Target, DNA-directed RNA polymerase III subunit rpc9 from Dictyosteliaceae: MKIIKKDKEEIITNFEVLQLLKHKRRIEEQVLLNEFVNNVIRYLETTPASKQTIESVKECKKSVTKLADTSGCKILTGEMLQILNIAPSSEVEVHLVIEDCEDRIDAKEVLKEIKNSLGEEAVIRDEDNL

Starting binder, a nanobody (VHH): EVQLVESGGGLVQPGGSLRLSCAASGRTSGITIMGWYRQAPGKGRELVAGINSKGKVLGYADSVKGRFTISRDNAKNTLYLQMNSLRPEDTAVYYCAFRDRSLLLVGPHGFHYWGQGTLVTVSS

In silico complex, binder last:
């Protein structure tokens, strides 16, 4: 029997990574590591993670899961991760993050829940070389 | 693996029309969703229209509905955007973007392949 612990963190989102790195204590002599961390933070600041909070992420998970339940489908863990990381701002982008979306769940309703929880400003900042 | 090249941009007067093309080359068998994005100066990249590999239009931005039409030619691996009744606020660099179902979603907006963009300027 495989045992999956209920208290195990199931998703490490870009938001969670950004929070960890922003609060990471720096050792000045670790120049290469510090520059690597700075580069990762710079990248994540161009993604939807920069506009998220603990509360908005929790609300998004809750509301999308509830919508899926009432629609008779299950959102996969990887799909939920990409919903949070991509933060779809259009119906087309919902189709990117939910496999076979047109057969499973109404993309308009998913988009509505994403915008209500993560915010209307779900458009990521464009950065060259992302 | 897939290269995308946009063409058809240019300067046009308000009320005019342009047709953008996005030629795809390389291994395109895994491509499932294609889209057009645009980026106006000082603004973020905005989805304009999307279509799936079966030819079903997945959506348009509200700002372009009724004026823009996305289509594709499966035989030529070419994506099109017909833009009619152009307005000054349509001025932007237009990008095509392709999603490969065999790859992880890691790029901007979740698309794997992006073209270099083609400039559309709508001005008197």
């Amino acid at each position: 029997m495989k045992i999956i612990k209920k208290d195990k963190e199931e998703i490490i989102t870009n938001f969670e990574v950004l929070q960890l790195l922003k609060h990471k204590r720096r050792i000045e002599e670790q120049v290469l590591l510090n520059e690597f961390v700075n580069n990762v933070i710079r990248y994540l600041e161009t993604t939807p993670a920069s506009k998220q909070t603990i509360e908005s992420v929790k609300e998004c998970k809750k509301s999308v899961t509830k919508l899926a339940d009432t629609s008779g489908c299950k959102i996969l863990t990887g799909e939920m991760l990409q919903i949070l990381n991509i933060a779809p701002s259009s119906e087309v982008e919902v189709h990117l993050v939910i496999e076979d979306c047109e057969d499973r769940i109404d993309a308009k309703e998913v988009l509505k829940e994403i915008k209500n929880s993560l915010g209307e400003e779900a458009v990521i900042r464009d950065e060259d070389n992302l | 693996e897939v290269q995308l090249v946009e063409s058809g941009g240019g300067l046009v007067q308000p009320g005019g029309s342009l047709r953008l093309s996005c030629a795809a080359s390389g291994r395109t068998s895994g491509i499932t969703i294609m889209g057009w994005y645009r980026q106006a100066p000082g603004k973020g990249r905005e989805l304009v229209a999307g279509i799936n590999s079966k030819g079903k239009v997945l959506g348009y931005a509200d700002s372009v509905k009724g004026r823009f039409t996305i289509s594709r030619d499966n035989a030529k691996n070419t994506l099109y955007l017909q833009m009619n009744s152009l307005r000054p606020e349509d001025t932007a660099v237009y990008y095509c973007a392709f999603r490969d179902r065999s790859l992880l979603l890691v790029g901007p907006h979740g698309f794997h392949y992006w073209g270099q963009g083609t400039l559309v300027t709508v001005s008197s």

The site is largely helical, with the nonpolar target residues V92, L96 and V97 lying alongside H95 and the acidic E93 and E102. At the start, binder I33, R99 and F111 meet target L96, binder L47 and L58 cover target V92, and binder L105 rests on target Q82 and V97. Binder Y37 and H109 hydrogen-bond to target E93, and binder K56 forms a salt bridge with target E102.

Numbering is sequential along each chain and follows no antibody scheme, and every replacement is in the binder. All structures and binding effects described here come from computation rather than experiment.

## Candidate 1: H109G

Predicted affinity falls with H109G, and the starting design stays. In CDR3, H109 hydrogen-bonds to target E93, whereas the glycine variant cannot be placed reliably on the target. Losing that bond, loosening the loop, or both may be responsible.

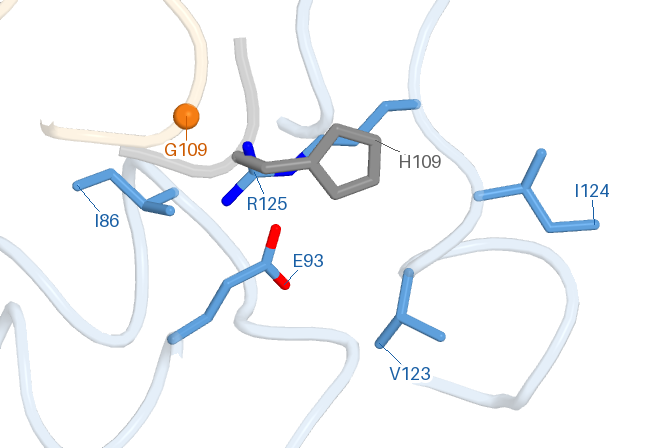
H109G, with the old side chain in gray, the new residue in orange, and target residues including I86, E93 and R125 in blue. Only one of the repeated predictions is pictured each time, with dashes for its possible hydrogen bonds; only those that persist from model to model count as bonds in the text.

## Candidate 2: F111I

F111I makes predicted affinity fall sharply and is discarded. The CDR3 phenylalanine lies against target L96, and with isoleucine no dependable binding arrangement emerges. Both side chains are hydrophobic, so the size or flat shape of the ring probably matters.

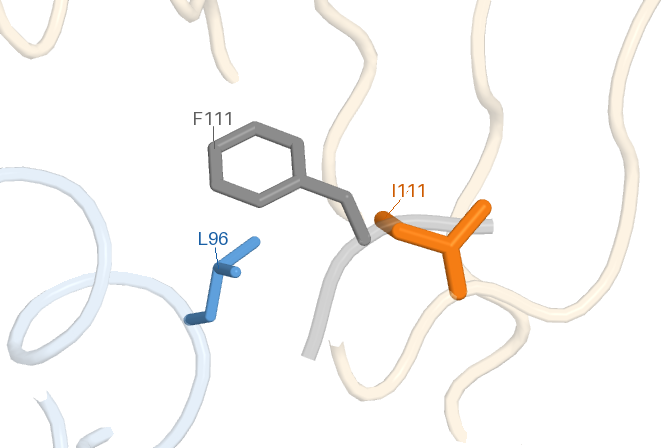
F111I beside target L96.

## Candidate 3: G50Y+L105V

With G50Y+L105V, predicted affinity rises, and this becomes the best design so far. In CDR2, G50 only grazes target V92, while tyrosine covers both V92 and H95. In CDR3, V105 keeps the leucine's contacts with target Q82 and V97, adds target I86 and L96, and hydrogen-bonds to Q82 through its backbone.

The binder shifts, bringing its N52 and L58 onto target E102 and its K54 into a salt bridge with target D103. The links from binder Y37 to target E93 and from binder K56 to target E102 are lost. The ring may fill a gap while the shorter valine lets CDR3 settle closer, but their contributions cannot be separated.

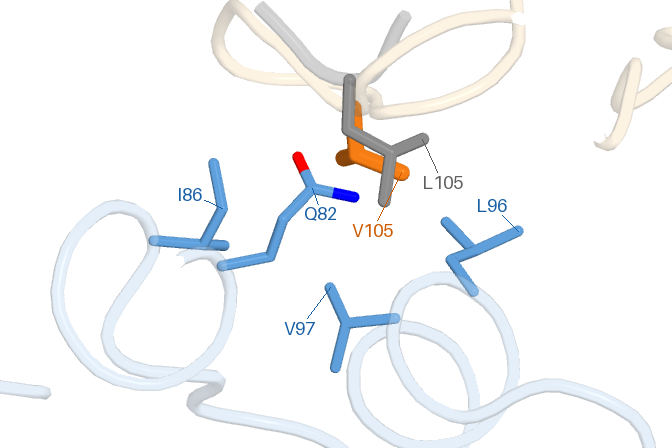
L105V among target Q82, I86, L96 and V97.

## Candidate 4: L58V+R101H

L58V+R101H brings a large fall in predicted affinity and is not kept. In the best design so far, L58 in CDR2 contacts target H95 and E102, and R101 in CDR3 forms a salt bridge with target E99. The candidate has no trustworthy modelled position. Both new side chains are shorter and histidine is mostly uncharged, so either replacement could be at fault.

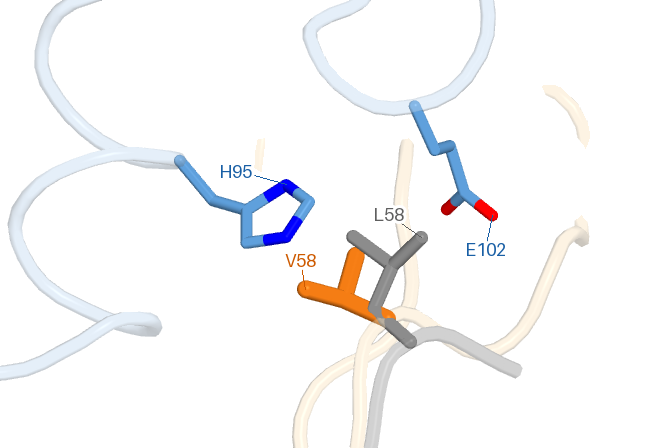
L58V near target H95 and E102.

## Candidate 5: R99M

Predicted affinity falls with R99M, so arginine stays. This CDR3 residue leans on target L96 and hydrogen-bonds to its backbone. Methionine touches target H95 and L96 but cannot donate that bond. The binder moves, its R101 loses the salt bridge to target E99, and its I33 leaves target L96. New hydrogen bonds from binder Y50 and R101 apparently do not compensate.

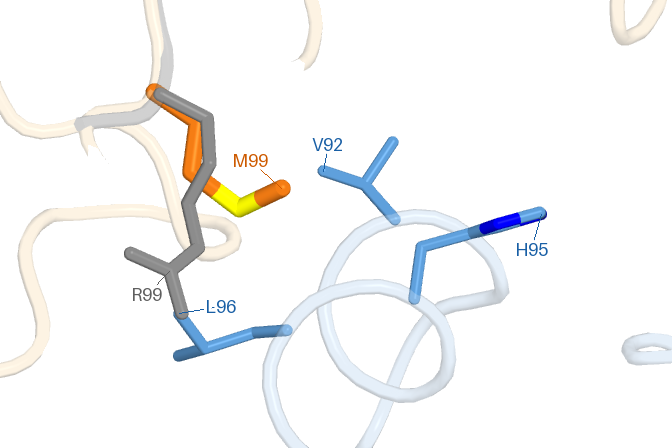
R99M near target V92, H95 and L96, with the old binder laid onto the new pose.

## Candidate 6: R99K+L104P+G107L+P108I

R99K+L104P+G107L+P108I gives a rise in predicted affinity, and all four CDR3 replacements are carried forward. Where G107 has no lasting contact, leucine reaches target T47, P48 and I86. Binder K99 stays against target L96 without the arginine's hydrogen bond, P104 has less contact with target Q82 than L104, and I108, like P108, only skims the target. Covering a largely nonpolar patch with L107 is a plausible source of the gain, although no candidate isolates it.

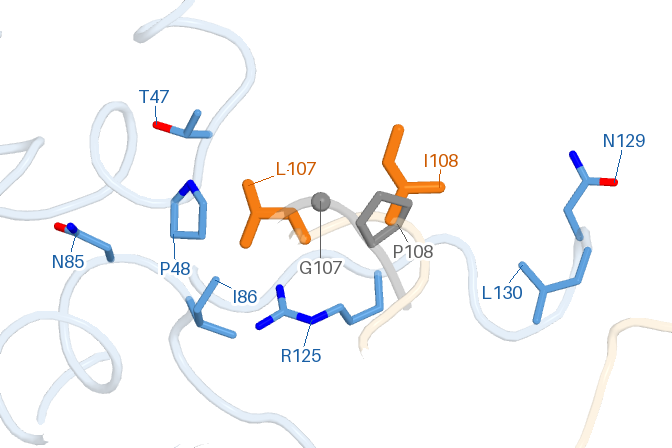
G107L+P108I with target residues including T47, P48, I86 and L130.

## Candidate 7: Y50T+R101T

Predicted affinity falls steeply for Y50T+R101T, which is set aside. Binder Y50 covers target V92 and H95 and binder R101 pairs with target E99, but with the threonines the binder's placement is uncertain. Threonine offers neither a broad ring nor a long, charged arm, so both interactions may suffer.

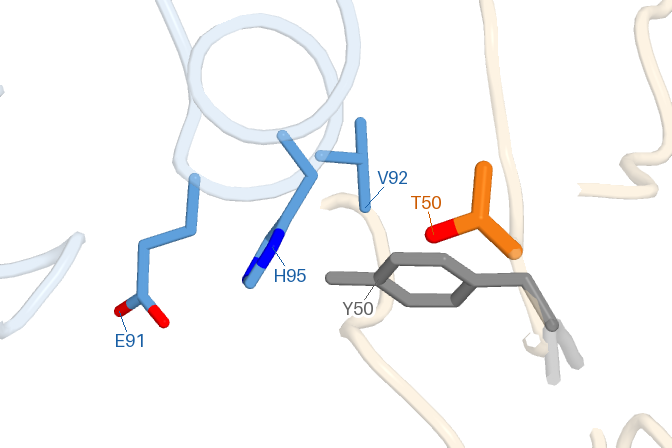
Y50T beside target E91, V92 and H95.

## Candidate 8: Y50G+K99L+V105L+L107G

Under Y50G+K99L+V105L+L107G, predicted affinity falls, leaving the best design so far unchanged. Positions 50, 105 and 107 return to their starting residues. The glycines give up most of the contact with target V92 and H95 and with target T47, P48 and I86. Binder L105 meets target Q82 and V97 but leaves I86 and L96, while binder L99 still touches target L96. The binder shifts and loses its salt bridges to target E99 and D103, which the restored bond from binder Y37 to target E93 does not appear to offset.

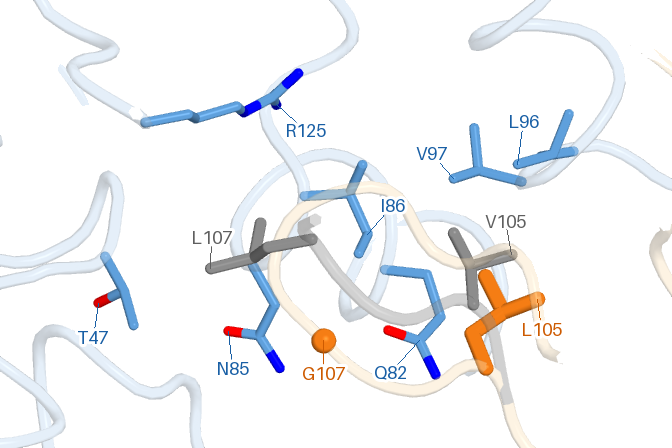
V105L+L107G with target residues including T47, Q82, I86, L96 and V97.

## Candidate 9: Y50W

Y50W causes predicted affinity to fall, and tyrosine is retained. Both rings sit against target V92 and H95, so the contacts do not explain the difference. The bulkier indole may simply fit less well.

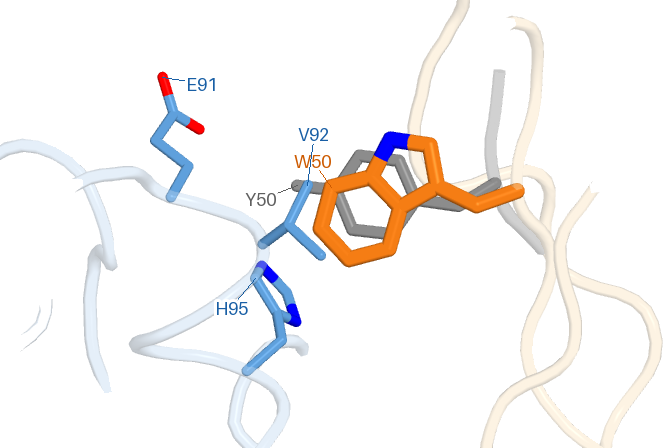
Y50W next to target E91, V92 and H95.

## Candidate 10: H112N

Predicted affinity rises with H112N, which joins the best design so far. Neither residue at this CDR3 position makes persistent contact with the target, and elsewhere binder K56 draws back from target E102. The contacts leave the gain unexplained, though an indirect effect on the loop is possible.

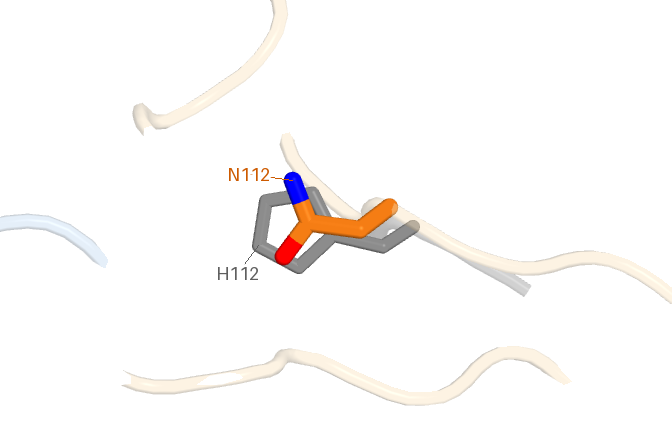
H112N, with no target residue close enough to be drawn.

## Candidate 11: V106D+L107D+G110L+F111H

For V106D+L107D+G110L+F111H, predicted affinity falls, and none of these CDR3 replacements is kept. Binder D107 trades the leucine's contacts with target T47, P48 and I86 for a hydrogen bond to target Y43. Binder H111 holds target L96 but loses V92, and position 106 only brushes target I86 either way. Binder L110 gains target E93 and R125, and binder W114 gains target L130, but the nonpolar contact lost at 107 and 111 may outweigh these additions.

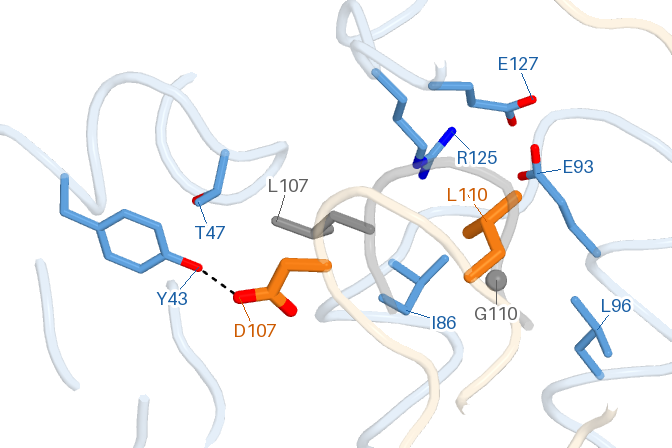
L107D+G110L with target residues including Y43, T47, I86, E93 and R125.

## Candidate 12: F111P

F111P produces a large fall in predicted affinity and is dropped. Phenylalanine here spans target V92 and L96, whereas the proline variant finds no well-defined position on the target. Proline removes the aromatic ring and constrains the backbone. Together with F111I, this suggests that the site needs a broad ring face here.

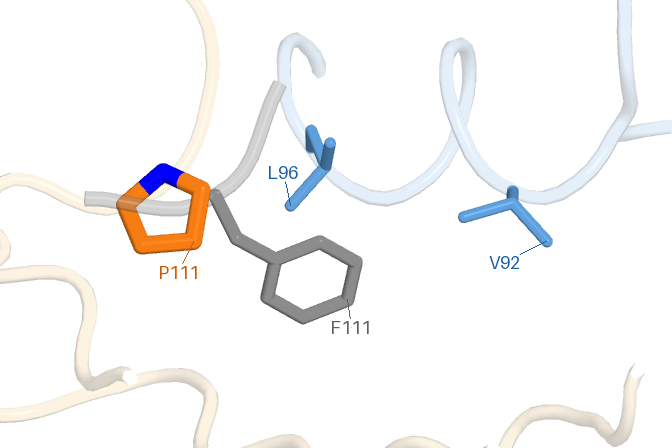
F111P beside target V92 and L96.

## Candidate 13: Y50S+K56I

With Y50S+K56I, predicted affinity falls sharply, so neither CDR2 replacement stays. Serine retains contact with target V92 but loses H95, and position 56 is only marginally in touch with target E102 before and after. Binder K54 gains a salt bridge to target E102 as binder L58 loses contact with it. The result fits a need for a ring at position 50, though removing a lysine near an acidic surface may also contribute.

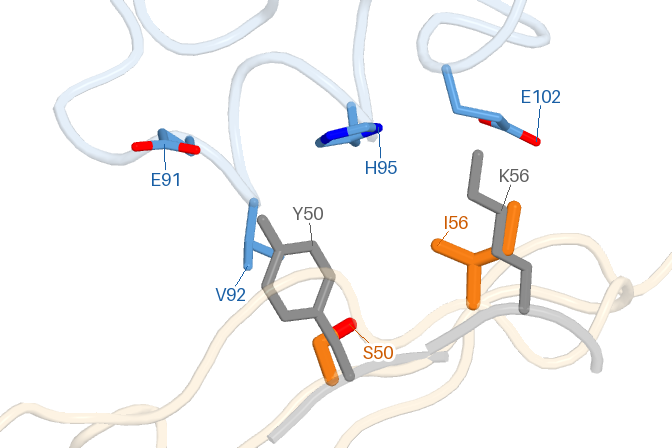
Y50S+K56I near target E91, V92, H95 and E102.

## Candidate 14: G30N

G30N leaves predicted affinity essentially unchanged and is not carried forward. Neither glycine nor asparagine at this CDR1 position engages the target consistently, which probably explains the tolerance.

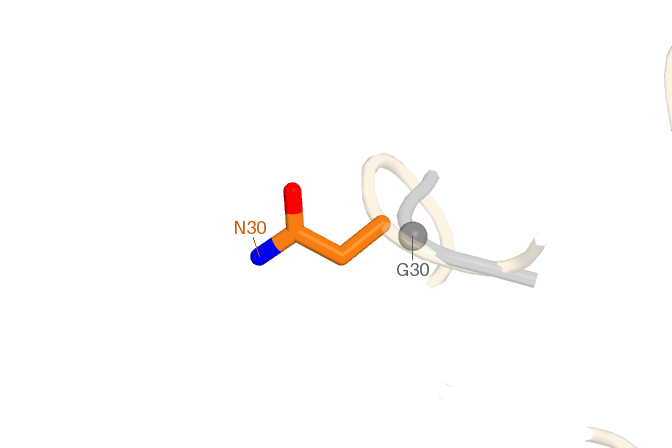
G30N, with no target residue near enough to be shown.

## Candidate 15: L58F+L107M

A steep fall in predicted affinity follows L58F+L107M, and both leucines remain. Binder F58 meets target H95 and E102 just as leucine does, and binder K56 regains closer contact with E102. Binder M107, however, has no stable hold on target T47, P48 or I86. Flexible methionine may suit that patch less than branched leucine, but a cost from the larger F58 cannot be excluded.

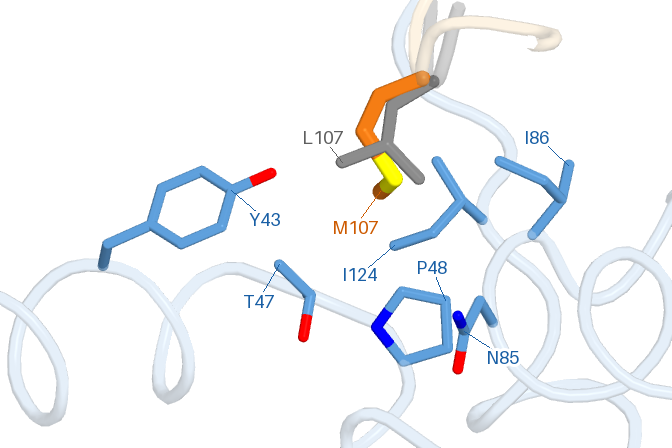
L107M with target residues including Y43, T47, P48 and I86.

## Candidate 16: K99F

Predicted affinity falls with K99F, so lysine is kept. Both side chains touch target L96, but the binder repositions. Its R101 exchanges the salt bridge with target E99 for hydrogen bonds to the backbone of target H95 and L96, and its V105 loses both the bond to target Q82 and contact with target I86. As with R99M, a nonpolar residue at binder position 99 seems to unsettle neighboring CDR3 interactions.

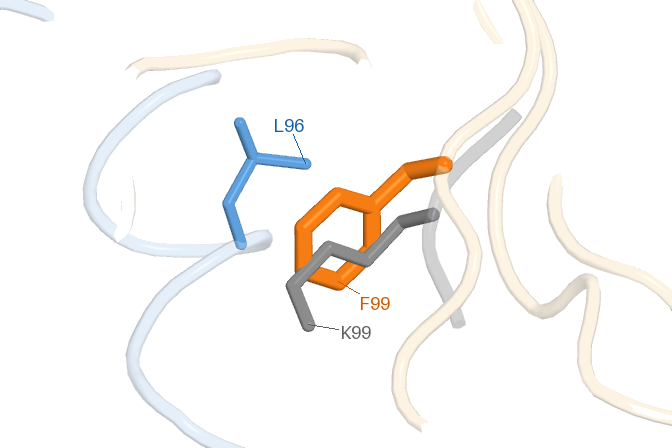
K99F beside target L96.

## Candidate 17: Y50G+K99L+V105L+L107G

Y50G+K99L+V105L+L107G, now in a binder carrying N112, again makes predicted affinity fall and is rejected. Binder G50 and G107 retain only glancing contact with target V92 and I86, respectively, and binder L99 stays on target L96. Binder L105 touches target Q82 and I86 but loses target L96, V97 and the backbone hydrogen bond to Q82. As in candidate 8, the binder shifts and the salt bridges to target E99 and D103 disappear, suggesting that they depend on how the replaced residues seat the binder.

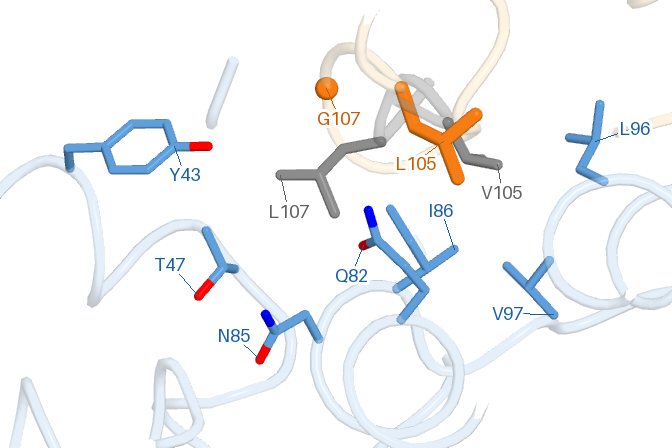
V105L+L107G among target residues including T47, Q82, I86, L96 and V97.

## The final design and the target's preferences

The best design overall is candidate 10, which carries G50Y+R99K+L104P+L105V+G107L+P108I+H112N. Its predicted affinity is far higher than that of the starting design, and its interface is modelled with confidence.

Final sequence: EVQLVESGGGLVQPGGSLRLSCAASGRTSGITIMGWYRQAPGKGRELVAYINSKGKVLGYADSVKGRFTISRDNAKNTLYLQMNSLRPEDTAVYYCAFKDRSLPVVLIHGFNYWGQGTLVTVSS

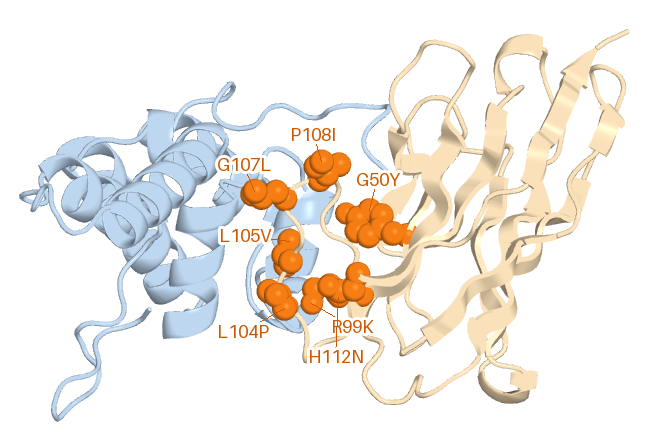
The whole final complex, with the target in pale blue, the binder in pale orange, and side chains that differ from the start as orange spheres.

The predictions favor a binder that covers target V92, H95 and L96 with closely fitting aromatic and aliphatic side chains: tyrosine at 50 and phenylalanine at 111, supported by binder I33, L47 and L58. They also favor a compact valine at 105 against target Q82, I86, L96 and V97, and a leucine at 107 against target T47, P48 and I86, although both preferences rest on combined replacements.

Around this core, the favored design answers the target's acidic residues with basic or polar partners: binder R101 for target E99, binder K54 for target D103, and binder N52 for target E102. Binder position 99 does best with lysine or arginine. Histidine is preferred to glycine at 109, and asparagine to histidine at 112, the latter for no evident reason.

The predictions argue against small residues or tryptophan at 50, nonpolar residues at 99, and loss of the phenyl ring at 111. With less certainty, they also disfavor shortening R101, resizing L58, or placing glycine, aspartate or methionine at 107.